# Nanobody mutants against a DUF1871 family protein

The target is a DUF1871 family protein from Streptomyces globisporus.

Target sequence: MRTGTGLTEKNLRRLLNEWDPIGVADDVPDEYDCMLAPLLGRLRRGADQAEIADFLRTELVEHFGLTPVPSQPEAMAGRLVALKAEDA

Starting nanobody, numbered sequentially along the chain: EVQLVESGGGVVQPGGSLRLSCAASGSVSNIHSMAWYRQAPGKQRELVALISSRGSTFSADSVKGRFTISRVNAKDTVYLQMNSLRPEDTALYYCYMLQLRGGSSYAYWGQGTLVTVSS

Folding the sequences together gives this model.
């Protein structure tokens, strides 16, 4: 597995913890690990930014009980799709 | 079927203490995280404290130093020790558990237990 940038669990965890929608990453860096496998699967099969944003929005509402600003899930989805593009 | 059963709420004077507990009814495995949320009348539900399966904890700034979350994984039970209670802690407190099962995650919420801090 390549280090640095690219589509890996390490890089996904880093981005999710930077995103940190419920504000716990500094104390609980593994809270978002439940999203790693679903995101990897979707990104590897070619899910686009809109599909990833819908997944993130669903996770925020249904599994974390949040009402996110609509643009935040799309911006984060763009970062995740870009991570796959770095995986040459 | 999984249900979360909260207990320990009640009426307490300012400066007092309460201990909330919440256990999953039924057989539940792979609980990723457990938490307590609260909702006061006219306010949004807010995260109070969270504990991961590995024991890492978070507490909201408003309760930091006063509330302590803990869990007993073998019993699928989470606790919230509430010390130095203030009137602004009055709220309905909800238990929360996130289960990982079959490659998916499932969120469970309790019905809530009322904490009232008043003389």
């Amino acid at each position: 597995m390549r280090t640095g940038t690219g589509l890996t669990e390490k890089n996904l965890r880093r981005l999710l913890n930077e995103w940190d929608p419920i504000g716990v990453a500094d104390d609980v860096p593994d809270e978002y690990d439940c999203m790693l496998a679903p995101l990897l699967g979707r990104l590897r099969r070619g899910a686009d930014q809109a599909e990833i944003a819908d997944f993130l929005r669903t996770e925020l509402v249904e599994h974390f009980g949040l009402t996110p600003v609509p643009s935040q899930p799309e911006a984060m989805a763009g970062r995740l799709v870009a991570l796959k593009a770095e995986d040459a | 079927e999984v249900q979360l059963v909260e207990s320990g709420g009640g009426v307490v004077q300012p400066g007092g203490s309460l201990r909330l507990s919440c256990a999953a009814s039924g057989s539940v495995s792979n609980i990723h995280s457990m938490a307590w949320y609260r909702q006061a009348p006219g306010k949004q539900r807010e995260l109070v404290a969270l504990i991961s399966s590995r024991g890492s904890t978070f507490s909201a700034d408003s309760v930091k130093g006063r509330f302590t979350i803990s869990r007993v994984n073998a019993k699928d039970t989470v606790y919230l020790q509430m010390n130095s209670l203030r009137p602004e802690d009055t709220a309905l407190y909800y238990c929360y558990m996130l289960q990982l099962r079959g490659g998916s995650s499932y969120a469970y919420w309790g019905q809530g237990t009322l904490v009232t801090v008043s003389s």

Every structure and binding outcome here comes from computation rather than experiment.

## T57P/S105R

With T57P/S105R in place, the binder is predicted to underperform the parent sequence, here the starting design. The substitutions put a rigid proline in CDR2 and a long, positive side chain in CDR3. Neither sequence docks reliably, so contacts cannot explain the loss.

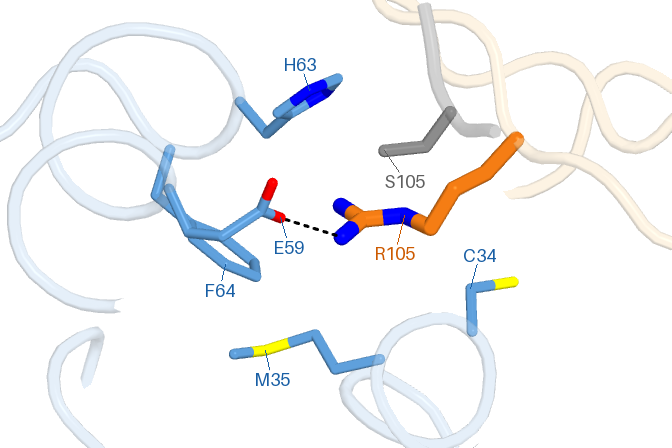
S105R near target C34, M35, E59, H63 and F64, with the old side chain gray, the new one orange and target residues blue. Each close-up shows one of several predicted models, with close polar atoms joined by dashes; a bond that most other predictions lack is treated as absent in the text.

## S56L

The predicted binding outcome for S56L, compared with the parent sequence, is a wash. Trading a small CDR2 hydroxyl for a hydrophobic branch leaves the placement on the target uncertain. Serine stays.

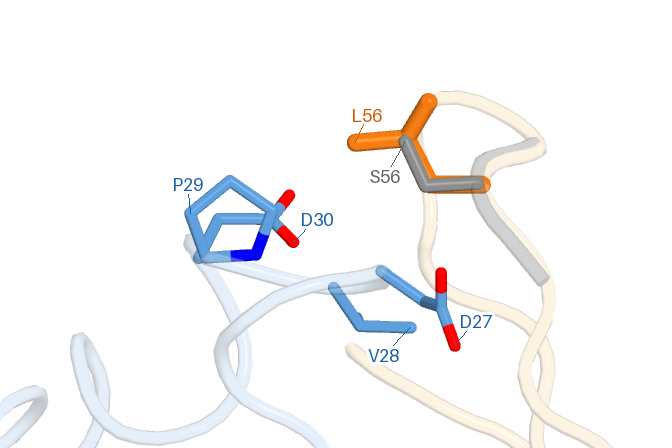
S56L with target D27, V28, P29 and D30.

## L50H

The modelled affinity conferred by L50H trails that of the parent sequence. A polar ring replaces an aliphatic side chain in CDR2, but there is no dependable complex from which to read a cause. Leucine stays.

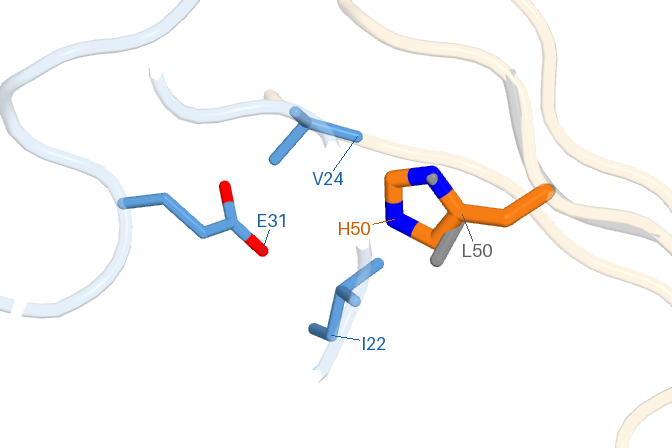
L50H with target I22, V24 and E31, the old binder overlaid on the new pose.

## S56Y

At a quick look, S56Y seems binding-neutral in the prediction. Like leucine, an aromatic ring at this CDR2 position fails to settle the pose, suggesting that bulk alone offers little here. The starting design remains the parent.

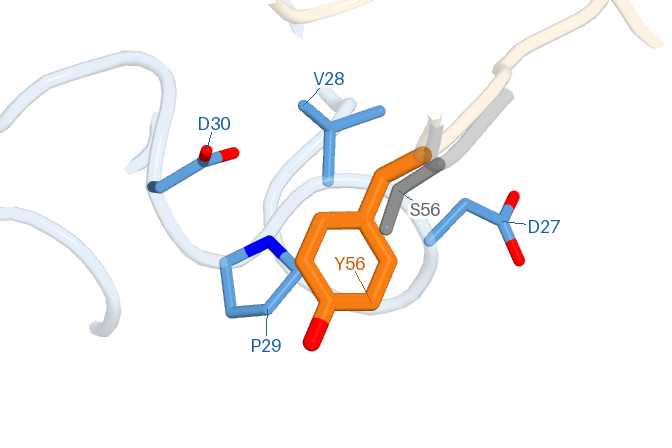
S56Y with target D27, V28, P29 and D30.

## S56N/S105T

Where S56N/S105T is made, the binder's predicted affinity climbs, and a credible pose appears. In CDR2, N56 rests against target V28 and hydrogen bonds to target D30, a natural partner for an amide. In CDR3, T105 lies against C34 on a target helix. The credit cannot be divided, and both substitutions enter the parent sequence.

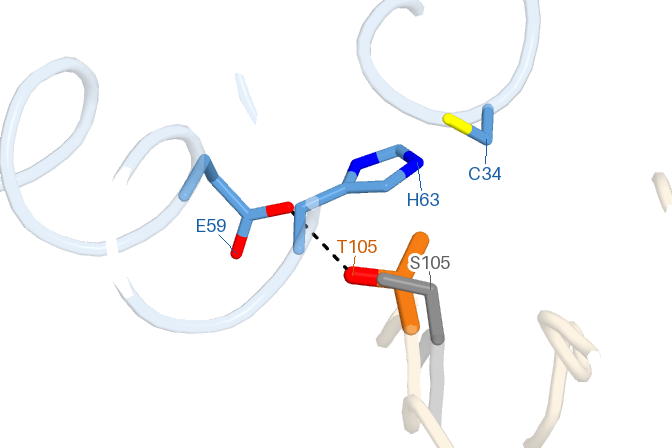
S105T with target C34, E59 and H63.

## F58M/L98Y/L100R

As a variant of the parent sequence, F58M/L98Y/L100R is a weaker predicted binder. In the parent, CDR2's F58 meets target V24, while CDR3's L98 and L100 meet target H63 and C34, respectively. The mutant has no reliable pose. Disturbing these nonpolar contacts together may be the cause, and the set is dropped.

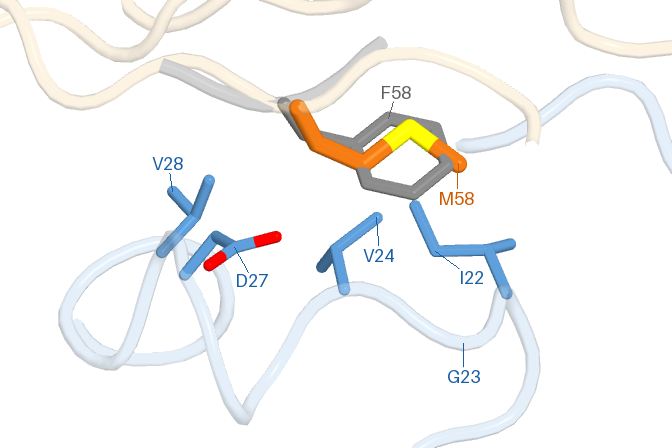
F58M with target I22, G23, V24, D27 and V28.

## R54K

With R54K in place, the binder is expected to match the parent sequence. R54 in CDR2 leans on target D30, whereas lysine only grazes it. Either the close contact matters little or the retained positive charge is enough beside this acidic residue. Arginine stays.

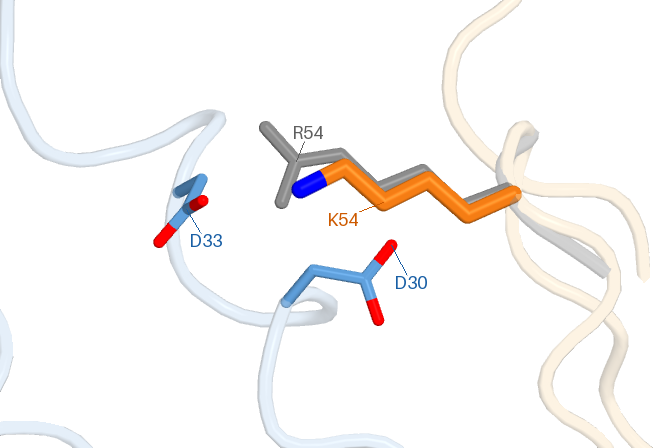
R54K with target D30 and D33.

## L98R

The computed binding outcome for L98R, measured against the parent sequence, is a gain. Leucine at this CDR3 position contacts target H63. Arginine instead lies against target C34 and F64 and forms a salt bridge with E59. Its long stem and charged tip plausibly suit a nonpolar patch bordered by acids.

Elsewhere, binder L100 picks up target P38, while binder H32 loses its hydrogen bonds to the backbone of target D30 and E31. R98 is carried forward.

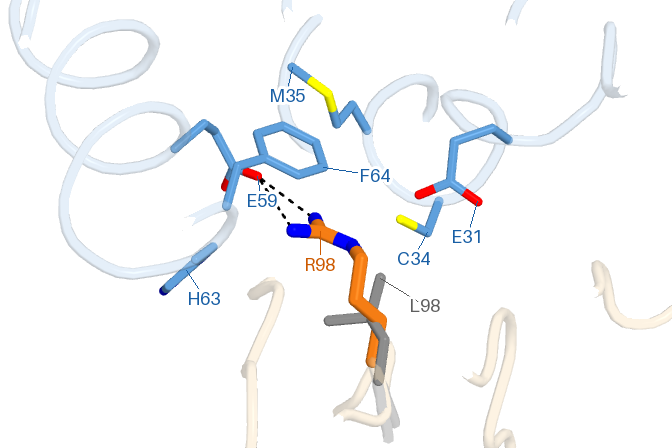
L98R with target E31, C34, M35, E59, H63 and F64.

## G103D

The predicted affinity conferred by G103D exceeds that of the parent sequence. The CDR3 glycine only brushes target P38 and R42. D103 forms a salt bridge with target R45 and, through its backbone, a hydrogen bond to R42. A negative charge likely complements this basic stretch of helix, and it joins the parent.

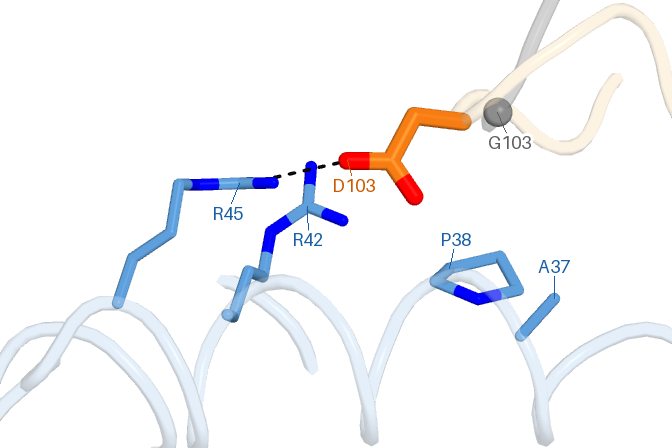
G103D with target A37, P38, R42 and R45.

## Y96E/Y106W

A first look at Y96E/Y106W suggests a large drop in predicted binding. In the parent's CDR3, Y96 hydrogen bonds to the backbone of target H63, and Y106 skims the same residue. Neither replacement keeps a stable contact, and binder L100 leaves target P38. Glutamate lacks tyrosine's reach and donor hydroxyl, which may matter, though tryptophan could share the blame. Both tyrosines stay.

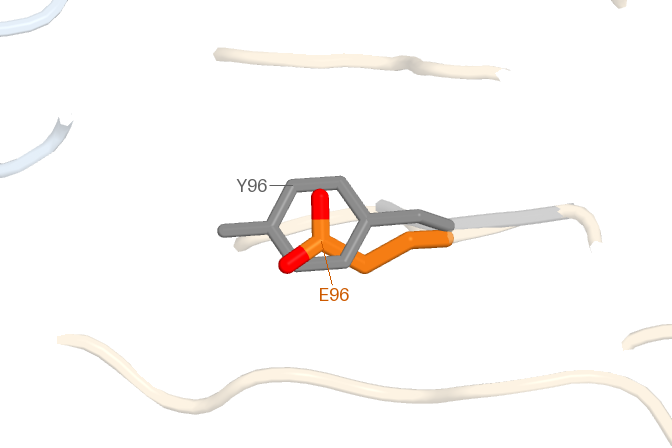
Y96E with the old binder overlaid on the new pose and no target residue near enough to draw.

## F58V

Where F58V is made, modelled affinity slips. F58 in CDR2 covers V24 and D27 in a target loop, and valine keeps these contacts while adding V28. The contacts alone therefore do not explain the loss. A broad ring may simply cover the loop better than a short branch. F58 stays.

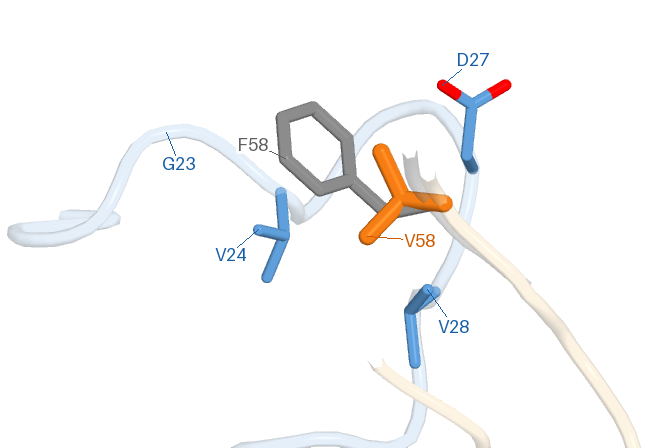
F58V with target G23, V24, D27 and V28.

## Q99M/L100S/T105I

As a variant of the parent sequence, Q99M/L100S/T105I is predicted to bind the target more strongly. All of these lie in CDR3. Position 99 makes no lasting contact before or after, and position 100 shifts from target P38 to C34. T105 touches target C34 and hydrogen bonds to E59 and H63, whereas I105 nestles among M35, P38, F55, E59 and H63, with a backbone hydrogen bond to H63.

Binder H32 also regains its bonds to the target D30 and E31 backbone, and binder R98 adds a salt bridge with E31. Isoleucine filling a largely hydrophobic site is an attractive explanation, but it is not tested alone. The whole set is carried forward.

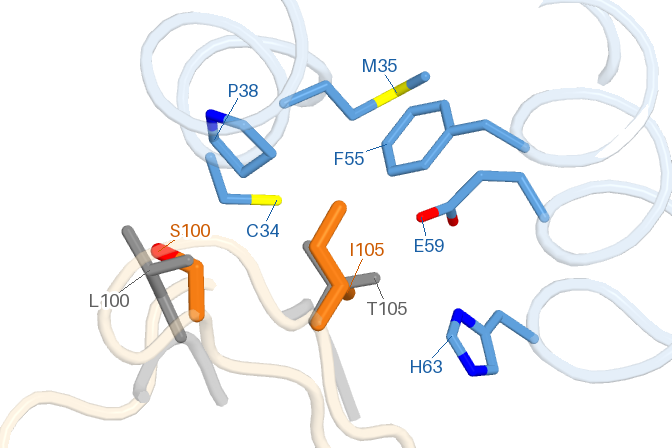
T105I and L100S with target C34, M35, P38, F55, E59 and H63.

## H32I/T57Y

With H32I/T57Y in place, the binder falls far below the parent sequence in predicted binding. H32 in CDR1 lies against target E31 and C34 and hydrogen bonds to the D30 and E31 backbone. Isoleucine, with no polar side-chain atoms, keeps only C34. In CDR2, position 57 remains at the fringe of target D27 and V28.

Binder I105 gains target C34, but R98 loses it, and D103 parts from target R42 and R45. The missing polar links probably contribute, and the pair is discarded.

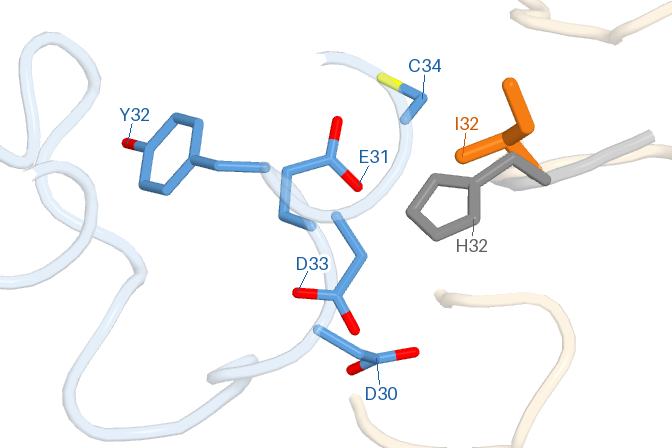
H32I with target D30, E31, Y32, D33 and C34.

## L50N/R54P/F58L

The predicted outcome for L50N/R54P/F58L, relative to the parent sequence, is a heavy loss. In the parent's CDR2, L50 contacts target V28 and E31, R54 contacts D30, and F58 contacts V24 and D27. The mutant no longer docks convincingly. Both L50H and F58V are unfavorable alone, hinting that these positions matter, though proline may also distort the loop. The parent stands.

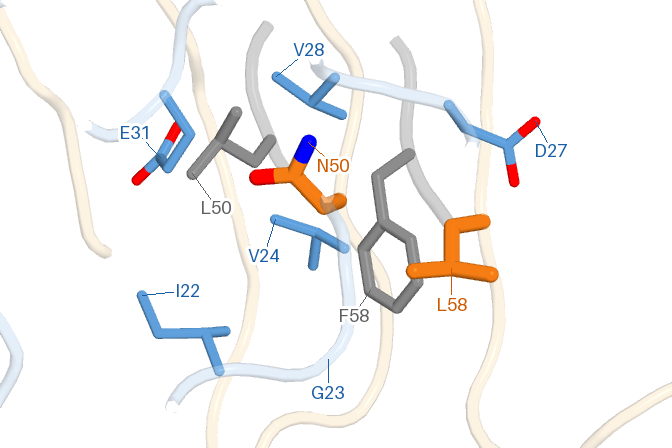
F58L and L50N with target I22, G23, V24, D27, V28 and E31.

## S52W

The computed affinity conferred by S52W lags far behind that of the parent sequence. S52 in CDR2 hydrogen bonds to target D30, and with tryptophan the binder has no trustworthy pose. The large ring removes the hydroxyl and probably crowds a tight site. Serine stays.

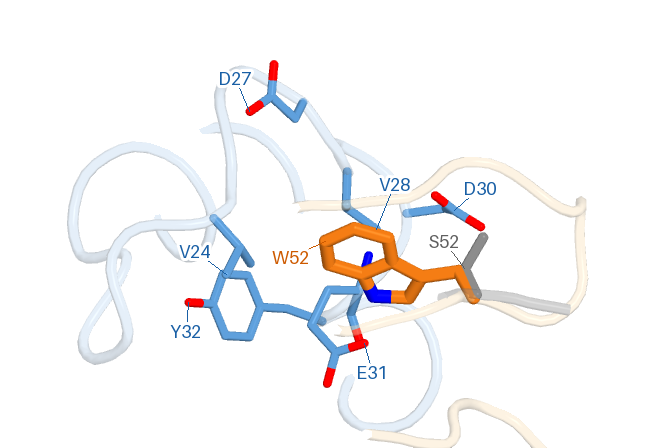
S52W with target V24, D27, V28, D30, E31 and Y32, the mutant overlaid on the earlier design's pose.

## S52V/S100G/D103R

On a quick pass, S52V/S100G/D103R seems to hurt predicted binding badly. The pose becomes uncertain. Valine cannot supply S52's hydrogen bond to target D30, glycine removes the side chain beside target C34, and R103 puts a positive charge where D103 pairs with target R45. Any of these could contribute, and none is kept.

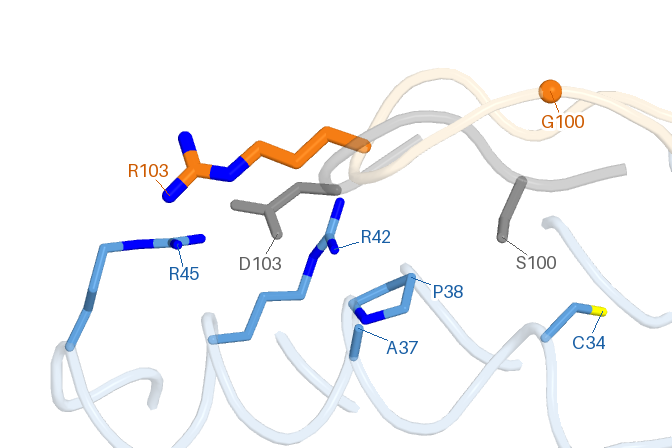
D103R and S100G with target C34, A37, P38, R42 and R45, the mutant overlaid on the earlier design's pose.

## H32Y/M99Q/I105T

Where H32Y/M99Q/I105T is made, predicted affinity falls steeply. The new CDR1 tyrosine spreads further than histidine, touching target D30, E31, D33 and C34 and hydrogen bonding to the D30, D33 and C34 backbone. Binder position 99 still has no steady partner. T105 keeps target H63, touches C34 and hydrogen bonds to E59, but gives up isoleucine's contacts with M35, P38 and F55.

Binder R98 gains target H63 but loses its E59 salt bridge, and D103 releases target R42 and R45. The extra CDR1 contacts apparently cannot offset the CDR3 losses, and the parent is unchanged.

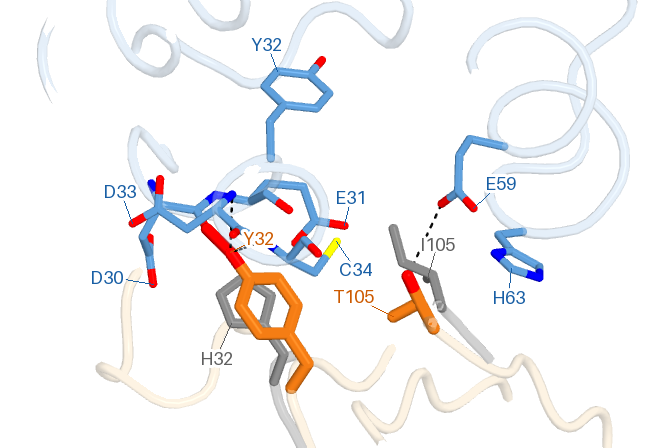
H32Y and I105T with target D30, E31, Y32, D33, C34, E59 and H63.

## F58V/I105N

As a variant of the parent sequence, F58V/I105N is a much weaker binder in the model. No dependable pose remains. Valine removes the ring over target V24 and D27, and asparagine brings a polar amide to the site lined by target M35, P38 and F55. F58V alone preserves docking in an earlier parent, which casts suspicion on I105N without isolating it. Neither is kept.

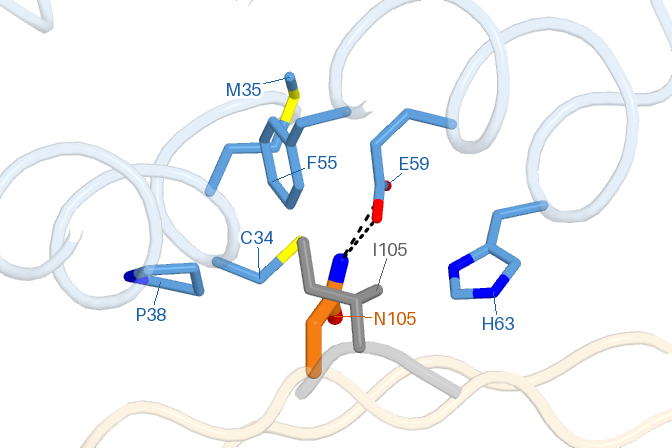
I105N with target C34, M35, P38, F55, E59 and H63.

## S52T/N56I/R98Q

With S52T/N56I/R98Q in place, the binder is predicted to do far worse than the parent sequence. Its placement is again unresolved. Threonine keeps a hydroxyl but adds bulk beside target D30, isoleucine cannot make N56's hydrogen bond to D30, and glutamine lacks the charge for R98's salt bridges with target E31 and E59. Their separate costs are unknown, and the set is dropped.

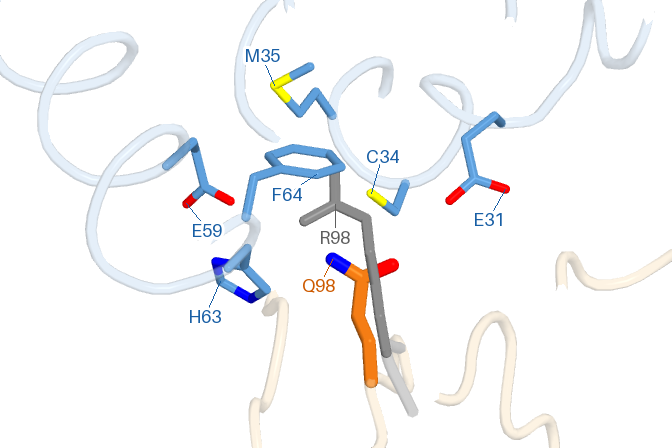
R98Q with target E31, C34, M35, E59, H63 and F64.

## The resulting design

The best design is the Q99M/L100S/T105I mutant, which differs from the start by S56N/L98R/Q99M/L100S/G103D/S105I. It is predicted to bind far better than the starting nanobody, with moderate confidence in the modelled interface.

Final sequence: EVQLVESGGGVVQPGGSLRLSCAASGSVSNIHSMAWYRQAPGKQRELVALISSRGNTFSADSVKGRFTISRVNAKDTVYLQMNSLRPEDTALYYCYMRMSRGDSIYAYWGQGTLVTVSS

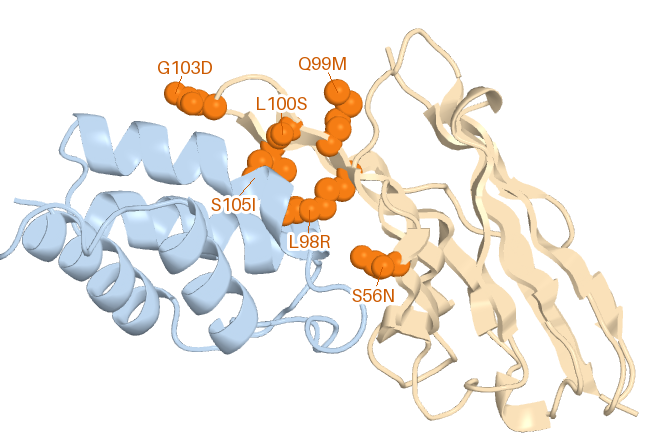
The final complex, with the target pale blue, the binder pale orange and side chains that differ from the start as orange spheres.

## What this target wants

The predictions favor a CDR3 that matches the charges on the target's helices: arginine at binder position 98 for target E31 and E59, and aspartate at 103 for target R45. Each improves predicted binding as a single substitution. They also favor, with less direct support, hydrophobic I105 against target M35, P38 and F55, small S100 beside C34, and Y96 reaching the H63 backbone.

Around target D30 and E31, the favored design offers hydrogen bonds from binder H32, S33, S52 and N56, while position 54 accepts arginine or lysine. Binder L50 and aromatic F58 cover the target loop from V24 to V28.

The predictions argue against bulk at binder position 52, histidine at 50 and valine at 58. Combined substitutions also caution against a polar residue at 105, a positive charge at 103, and replacing H32, Y96 or R98. Touching more target residues does not by itself improve predicted binding.